# A nanobody against a Corynebacterium polyketide cyclase

The starting design is a 118-residue nanobody that meets its target, a polyketide cyclase from Corynebacterium, with all three CDR loops and part of its framework.

Target sequence: MSPSSAPPPDQKIYEIARDLPRLPAWASGLASGTLSLIDANSLHLESPMGLVHTEFTPINTYGILDHVVTLPDGTKVLNPFRVIPHDTGSELIFTVRPNENFEEDCQAVAADLERLVALAEK

Starting binder: EVQLVESGGGLVQPGGSLTLSCAASGFTFSSSDMAWYRQAPGKKRELVAGISDDGKTRYMDSVKGRFTISRDNAKNSVYLQMNSLRAEDTAVYYCAAMRNKRFLRLYWGQGTLVTVSS

Modelled complex:
């Protein structure tokens, strides 16, 4: 029953989300064996058609988790992701772009964010 | 709800053959990239073969010439034909889907065990 709970402080959520080795604990599409950390800000995913590079905004105090995904063909996609303070907790904002799977992507992101909040509430 | 159901695993002697199948549902299969990954005990999961929505394929080096990935969009299925099997091919094989190339998310089946043993 996570939606009715006040979220934890934005700093705690940011710390968990930005700890890239912990991504598989809450981002359900990421099996830990298919990720390789490249440096503090970046990782690779072994996707069906090749390596996908993901570059996060450097560690910061503003709750910015924006990241750019570079597909094997060189196409770049920005995923805006923010954790911002709210009077009683935090607000998590992830931008899902329109596409043929938009509703399913929104549901998947919402479920992932609920898991992230649940980790932070412990 | 995305579902990927693998089948066709089993025990086979070295030099033998198996065909793995993966039945997919809950997403637009024909626009998705599909793959087979495998994970041996104590090892990281690794890409074995991939097939794009338009039929382009890729293989890890150690399986080239022995394994063939294929898809049947009418049956929402992906296959892995494995020939000339070796003990090193022993692993759990996982079907995977990437539905949205721009969204960093893979969907996984539960896996099917392939054991190559004399």
């Amino acid at each position: 029953m996570s939606p009715s709970s006040a979220p934890p402080p934005d700093q705690k959520i940011y710390e968990i989300a930005r700890d890239l080795p912990r991504l598989p604990a809450w981002a359900s599409g990421l099996a830990s064996g298919t990720l390789s950390l490249i440096d503090a800000n970046s990782l690779h995913l072994e996707s069906p058609m090749g390596l996908v590079h993901t570059e996060f905004t450097p560690i910061n105090t503003y709750g910015i988790l924006d990241h750019v995904v570079t597909l094997p063909d060189g196409t770049k996609v920005l995923n805006p992701f923010r954790v911002i303070p709210h009077d009683t907790g935090s607000e998590l904002i992830f931008t899902v772009r329109p596409n043929e799977n938009f509703e399913e992507d929104c549901q998947a992101v919402a479920a992932d964010l609920e898991r992230l909040v649940a980790l932070a509430e412990k | 709800e995305v579902q990927l159901v693998e089948s066709g695993g089993g025990l086979v002697q070295p030099g033998g053959s198996l065909t793995l199948s993966c039945a997919a549902s809950g997403f637009t299969f024909s626009s998705s990239d599909m793959a087979w990954y495998r994970q041996a005990p104590g090892k990281k999961r690794e890409l074995v073969a991939g097939i794009s929505d338009d039929g382009k394929t890729r293989y890890m080096d150690s399986v080239k010439g022995r394994f063939t990935i294929s898809r049947d969009n009418a049956k929402n299925s992906v296959y892995l034909q494995m020939n000339s099997l070796r003990a090193e091919d022993t692993a759990v094989y996982y079907c995977a889907a990437m539905r949205n190339k721009r969204f960093l998310r893979l969907y996984w089946g539960q896996g099917t065990l392939v054991t190559v043993s004399s």

Numbering is sequential along each chain, without an antibody scheme, and residues are the binder's unless marked as the target's. CDR1 and CDR2 gather around the loop bearing target P48 and M49. In CDR3, F103 and L104 rest on hydrophobic side chains, while R99 and R105 form salt bridges with target D105 and D112, both helical residues.

All structures here are computed models, and all binding outcomes are predictions drawn from them. Each trial modifies the parent, the best design so far, and its replacements carry forward only if they improve on it.

## CDR3 and its neighboring loops

Can a variant with A35V, L104D and R105E out-bind the parent? No, it is predicted to fall far short, and has no reliable pose. Plausibly, aspartate suits target L45 and V52 poorly, while glutamate repels target D112, the former partner of R105.

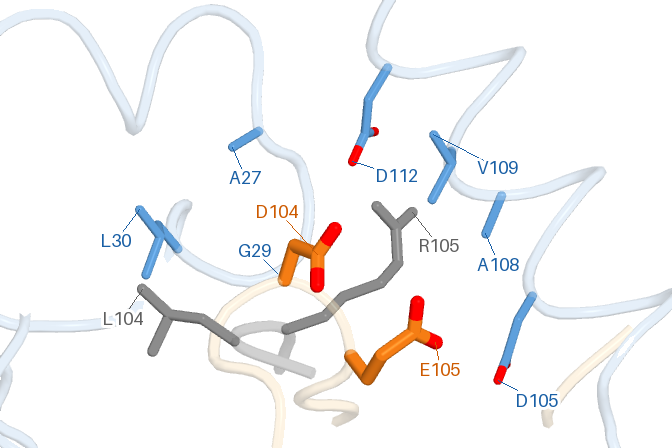
L104D and R105E near target G29, V109 and D112, with old side chains gray, new ones orange and target residues blue. Each close-up shows one of several predicted models, with close polar atoms joined by dashes; some don't hold up in repeat predictions, and the text doesn't count them.

How would D33A, M98Q and R105K change engagement with the target? They weaken it in the model. K105 keeps the hydrogen bond to target S28 but loses the salt bridge and lies near positively charged target R115. A33 no longer reaches target M49, and Y37 releases target T34 and E46, so the cost may be shared.

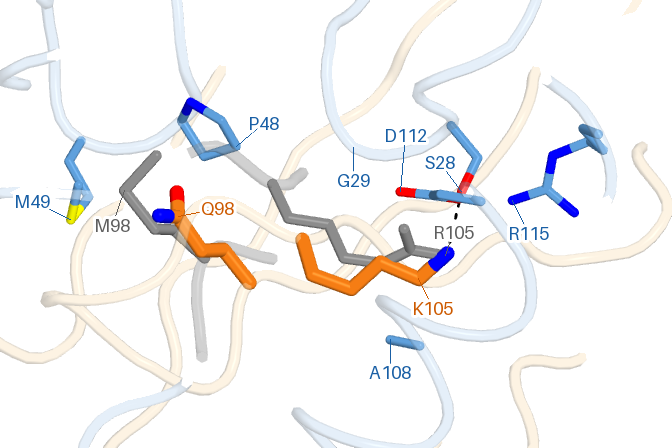
R105K and M98Q with target S28, P48, M49, D112 and R115.

Is it true that K56S, M98Q and N100S would leave binding unaffected? Yes, the prediction is essentially the same. Position 56 stays peripheral and Q98 still rests on target P48. S100 drops the hydrogen bond to target D105 at no evident net cost.

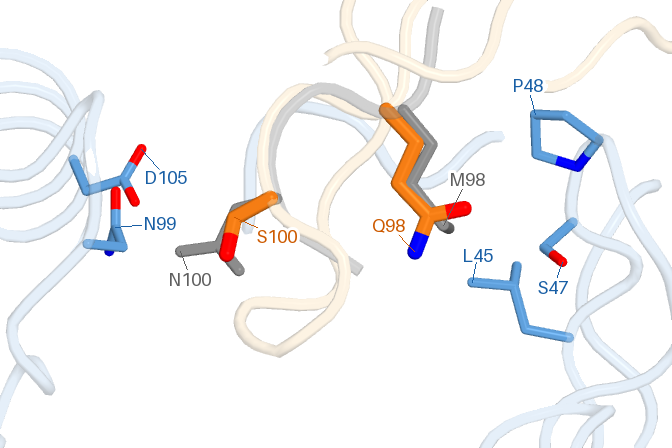
M98Q and N100S with target S47, P48, N99 and D105.

Can R102Y alone beat the parent? No, predicted binding ties. Tyrosine lies against target V77 as arginine does. New hydrogen bonds, from its backbone to target N79 and from S31 to target E100, bring no clear benefit.

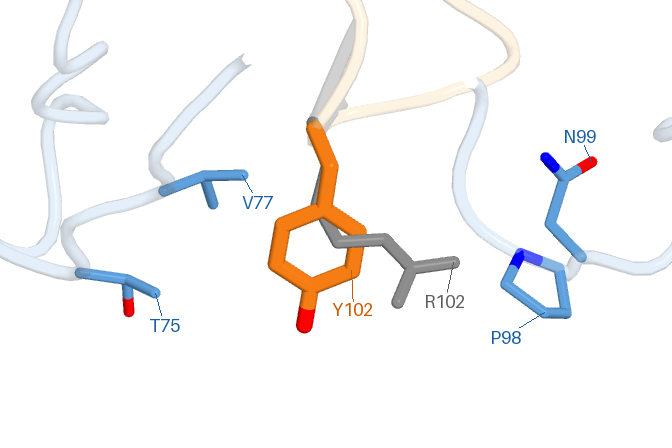
R102Y beside target T75, V77 and N99.

What do G50V, R58T and L106Q do to engagement? They are predicted to weaken it greatly, leaving the pose uncertain. Threonine cannot reproduce the salt bridge from R58 to target E46, and glutamine puts a polar group where leucine meets target L45 and P48. Either could matter, as could added bulk at position 50.

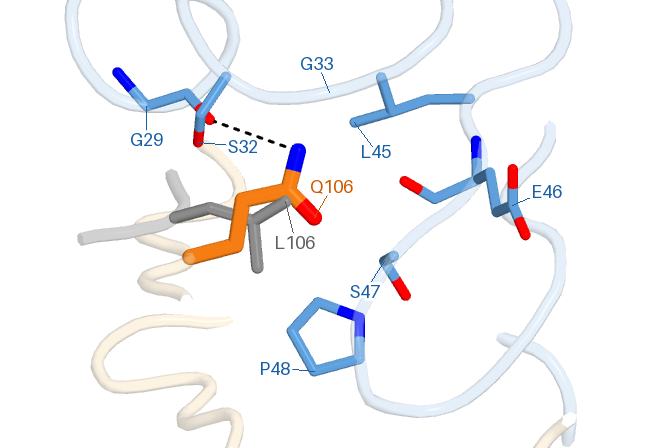
L106Q among target G29, L45 and P48.

Would binding be unaffected by A35F, N100S and L106H? No, it is expected to drop. F35 spans target P48 and M49, and S100 bonds to target D105, but the binder shifts. H106 only grazes target P48 and lacks leucine's backbone hydrogen bond to target G29, a possible source of the loss.

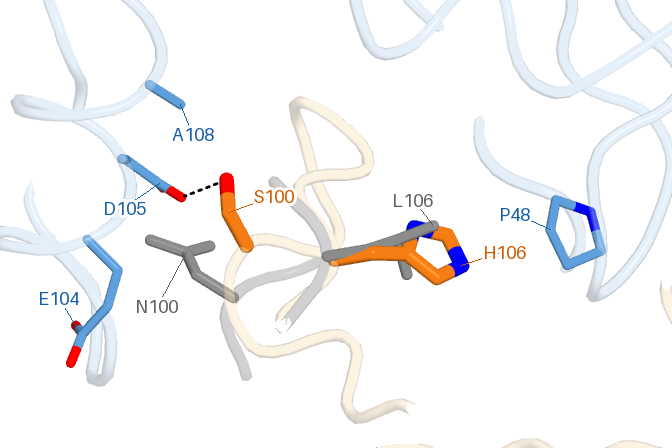
L106H and N100S near target P48, E104 and D105, with the old binder overlaid on the new pose.

Can I51P, R105T and L106G together out-bind the parent? No, computed binding is far weaker, and no dependable pose emerges. Threonine cannot form a salt bridge with target D112, glycine removes a packing side chain, and proline may distort CDR2. This trial cannot separate those effects.

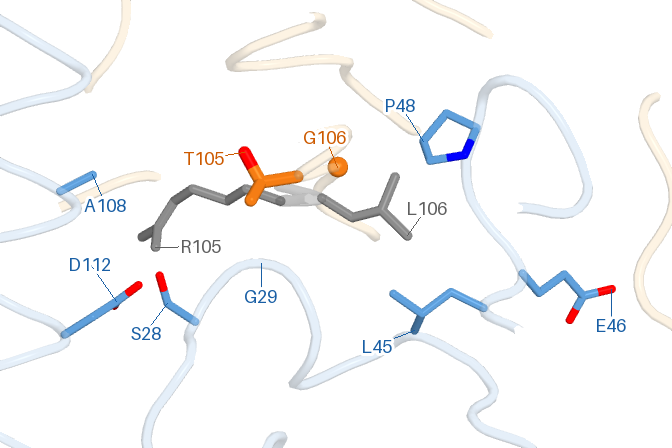
R105T and L106G with target S28, L45, P48 and D112.

## CDR3 along the target's strands and helix

How would R99P, R102F and R105K alter engagement? They leave it about level in the model. The salt bridges to target D105 and D112 disappear, while F102 spreads over target V69, L71, T75 and V77, and T28 bonds to target E100 and N101. Gains and losses appear to cancel.

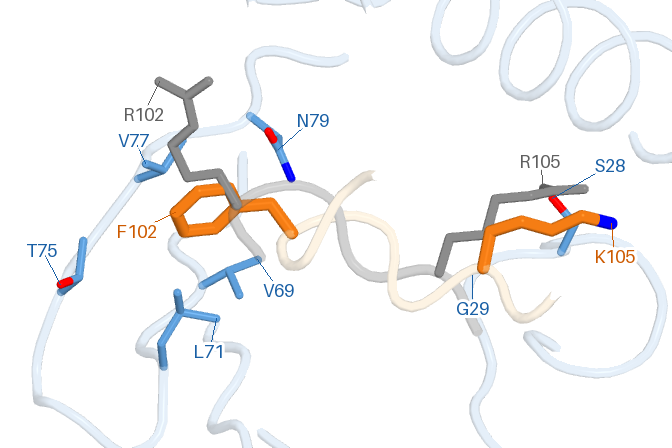
R105K and R102F with target G29, V69, L71 and V77.

Is binding indifferent to I51W, K101F and R102L? No, it is predicted to drop sharply. In the parent, I51 and K101 hardly reach the target, and R102 leans on target V77. The variant cannot be placed reliably, so contacts do not explain the loss.

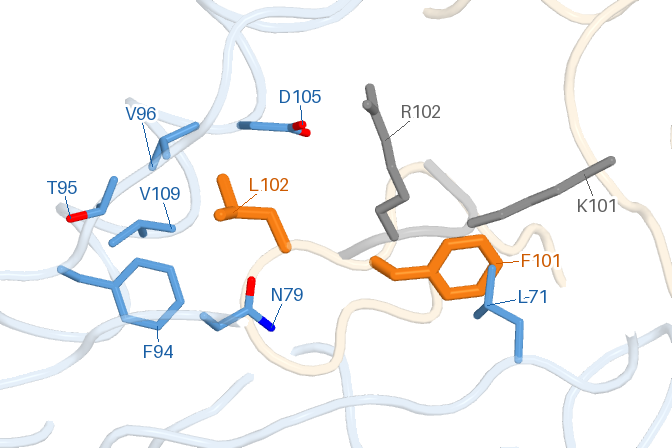
R102L and K101F near target L71, N79 and F94, with the variant overlaid on the earlier pose.

Can M98Q, R99L and R105K outdo the parent? Yes, predicted binding improves, and this variant becomes the parent. L99 gives up the salt bridge with target D105 but packs against target N101 and E104, bonding to the former through its backbone. T28 and S31 also engage target E100, while Q98 retains target P48 and K105 bonds to target S28. A closer fit to the loop at target E100 may explain the gain, though no replacement is isolated.

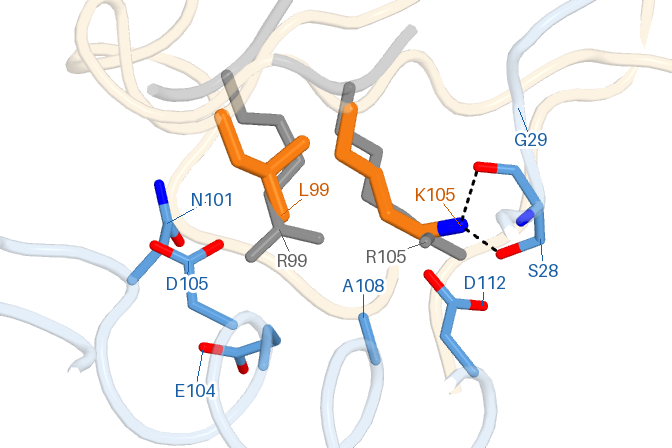
R105K and R99L with target S28, N101, E104 and D112.

## The loops around target P48 and N101

How does R58N change engagement? Modeled engagement stays about the same. Asparagine loses the salt bridge to target E46 but hydrogen-bonds to the backbone of target P48, apparently an even exchange.

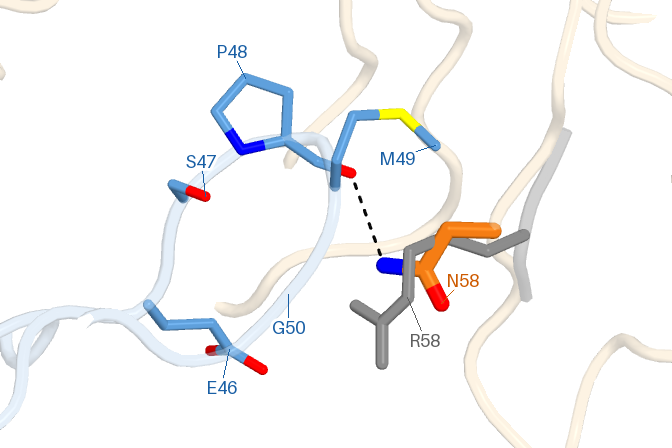
R58N beside target E46, P48 and M49.

Is it true that D33A, L99P and R102Y would leave binding alone? No, predicted binding falls steeply. Y102 still touches target V77, but A33 largely withdraws from target P48 and M49, P99 loses target E104, and S32 loses its bond to target N101. Loosening both loops at once may be the cause.

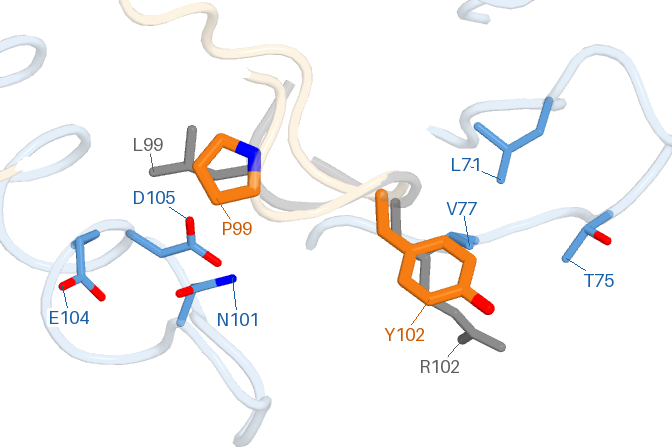
R102Y and L99P with target V77, N101 and E104.

Can Q98G, K105R and L106Y out-bind the parent? No, they fall far short in the prediction. R105 restores the salt bridge to target D112, and Y106 still meets target P48. However, G98 makes no lasting contact and D33 leaves target P48 and M49, losses that may outweigh the recovered charge pair.

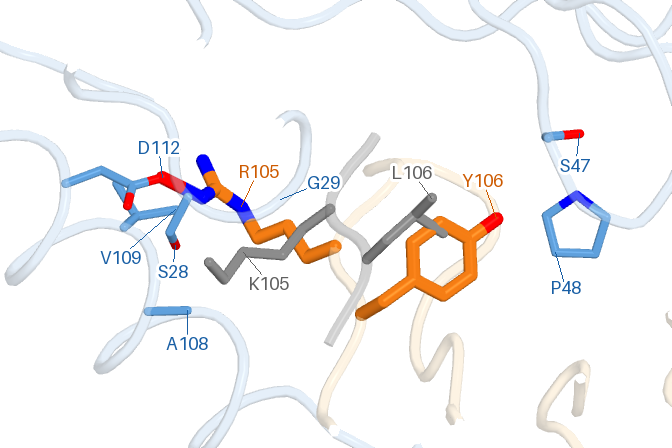
K105R and L106Y with target G29, P48 and D112.

What does L99P alone do to engagement? It is predicted to weaken it. Proline merely brushes target N101 and misses target E104, while S31 and S32 lose their hold on target E100 and N101. Leucine's reach and freer backbone probably help seat CDR1 as well.

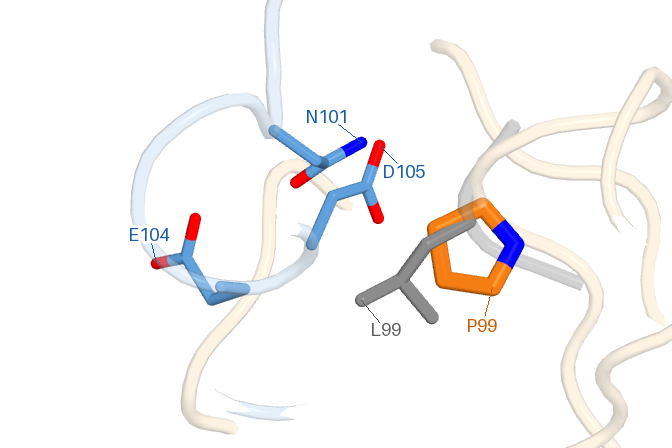
L99P beside target N101, E104 and D105.

## The surface around target F94, D105 and D112

Would S52T, R102Y and F103Y leave binding unaffected? No, computed binding rises, making this the new parent. Y103 keeps the aromatic contact with target F94 and V109 and adds a hydrogen bond to target D112, chemistry that suits a hydrophobic patch with an acidic edge. Y102 extends to target R97 and N99, T52 stays on target M49, and L104 gains a backbone bond to target G29. The credit belongs to the combination.

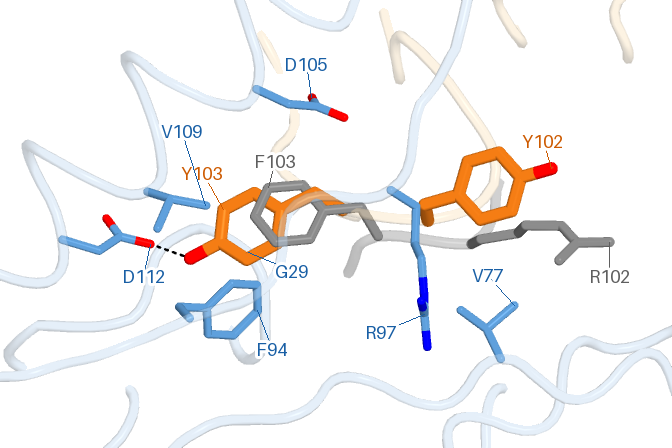
F103Y and R102Y with target V77, F94, R97, V109 and D112.

Can N100S out-bind this parent? Yes, in the model it can, and it is carried forward. Serine keeps the hydrogen bond to target D105 while releasing target N99, and Y37 and R58 gain contacts with target P48. Earlier combinations containing N100S bring no improvement, so the smaller side chain's benefit may depend on its surroundings.

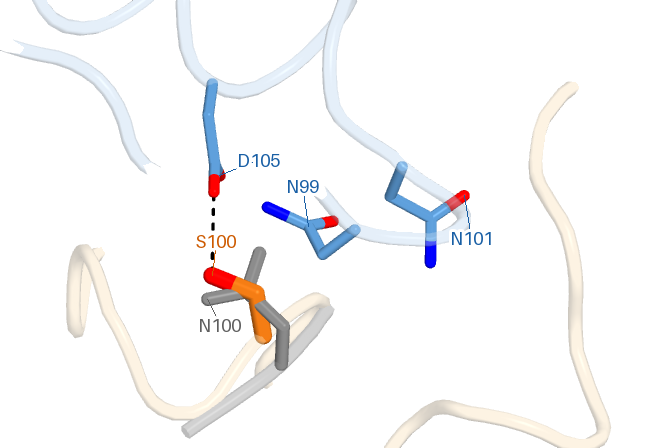
N100S with target N99, N101 and D105.

How would Y103H change engagement? It is expected to leave it essentially unchanged. Histidine gives up packing against target F94 and V109 yet still hydrogen-bonds to target D112, suggesting that a smaller polar ring can serve here.

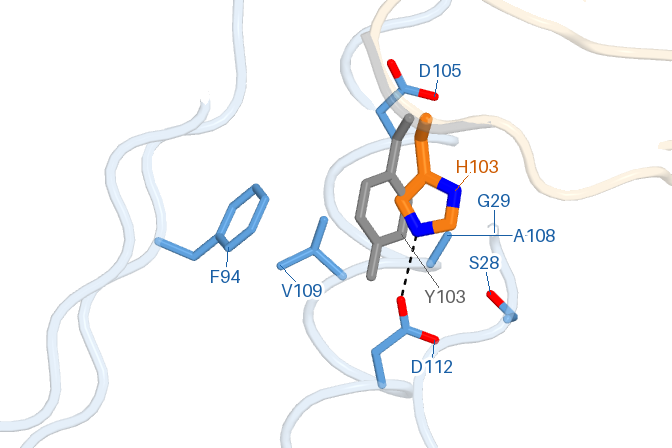
Y103H among target S28, F94, A108 and D112.

Is it true that R58N, L104F and K105Y make no difference? No, predicted binding drops a long way. F104 lacks leucine's backbone bonds to target G29 and S32 and its packing against target V52 and L71, while Y105 meets target A108 and D112 instead of target S28. R58N alone is neutral in an earlier parent, which casts suspicion on the bulky CDR3 pair.

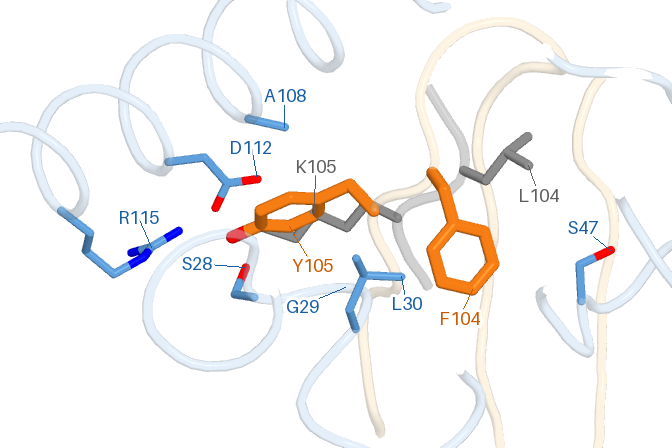
L104F and K105Y with target G29, L30, A108 and D112.

Can S100Q, Y102A and K105R beat the parent? No, modeled binding is far weaker. Q100 keeps the bond to target D105 and R105 pairs with target D112, though close to the like charge of target R115. A102 loses target R97 and N99, the binder shifts, and CDR1 releases target E100, which together may account for the decline.

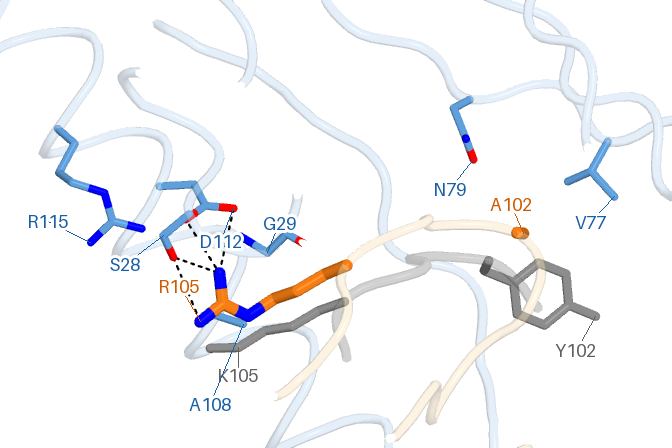
Y102A and K105R with target V77, N79, D112 and R115.

## What the target wants from a binder

The best design overall carries S52T, M98Q, R99L, N100S, R102Y, F103Y and R105K. It is predicted to bind far better than the start, with a confidently modeled interface.

Final binder: EVQLVESGGGLVQPGGSLTLSCAASGFTFSSSDMAWYRQAPGKKRELVAGITDDGKTRYMDSVKGRFTISRDNAKNSVYLQMNSLRAEDTAVYYCAAQLSKYYLKLYWGQGTLVTVSS

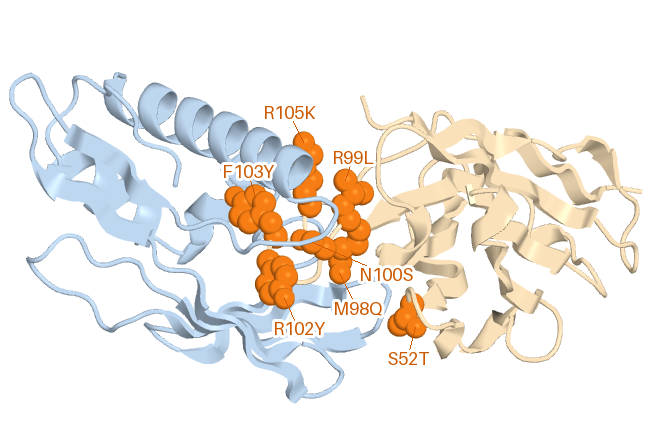
The whole final complex, with the target pale blue, the binder pale orange and side chains that differ from the start as orange spheres.

The predictions favor a CDR3 that combines packing with hydrogen bonds: leucine at 99 against target N101 and E104, a small polar serine at 100 for target D105, and tyrosine at 102 across target V77, R97 and N99. Position 103 suits a ring that can bond to target D112, either tyrosine or histidine. L104 and L106 supply aliphatic packing, with K105 beside target S28. Around this core, T28, S31 and S32 hold target E100 and N101, while A35, Y37, L47, T52 and R58 surround target P48 and M49.

The predictions disfavor exchanging L99 for proline, and every variant replacing L104 or L106 fares worse, although always alongside other replacements. Salt bridges appear dispensable here, and restoring one does not rescue a variant that loses its grip on the target's loops.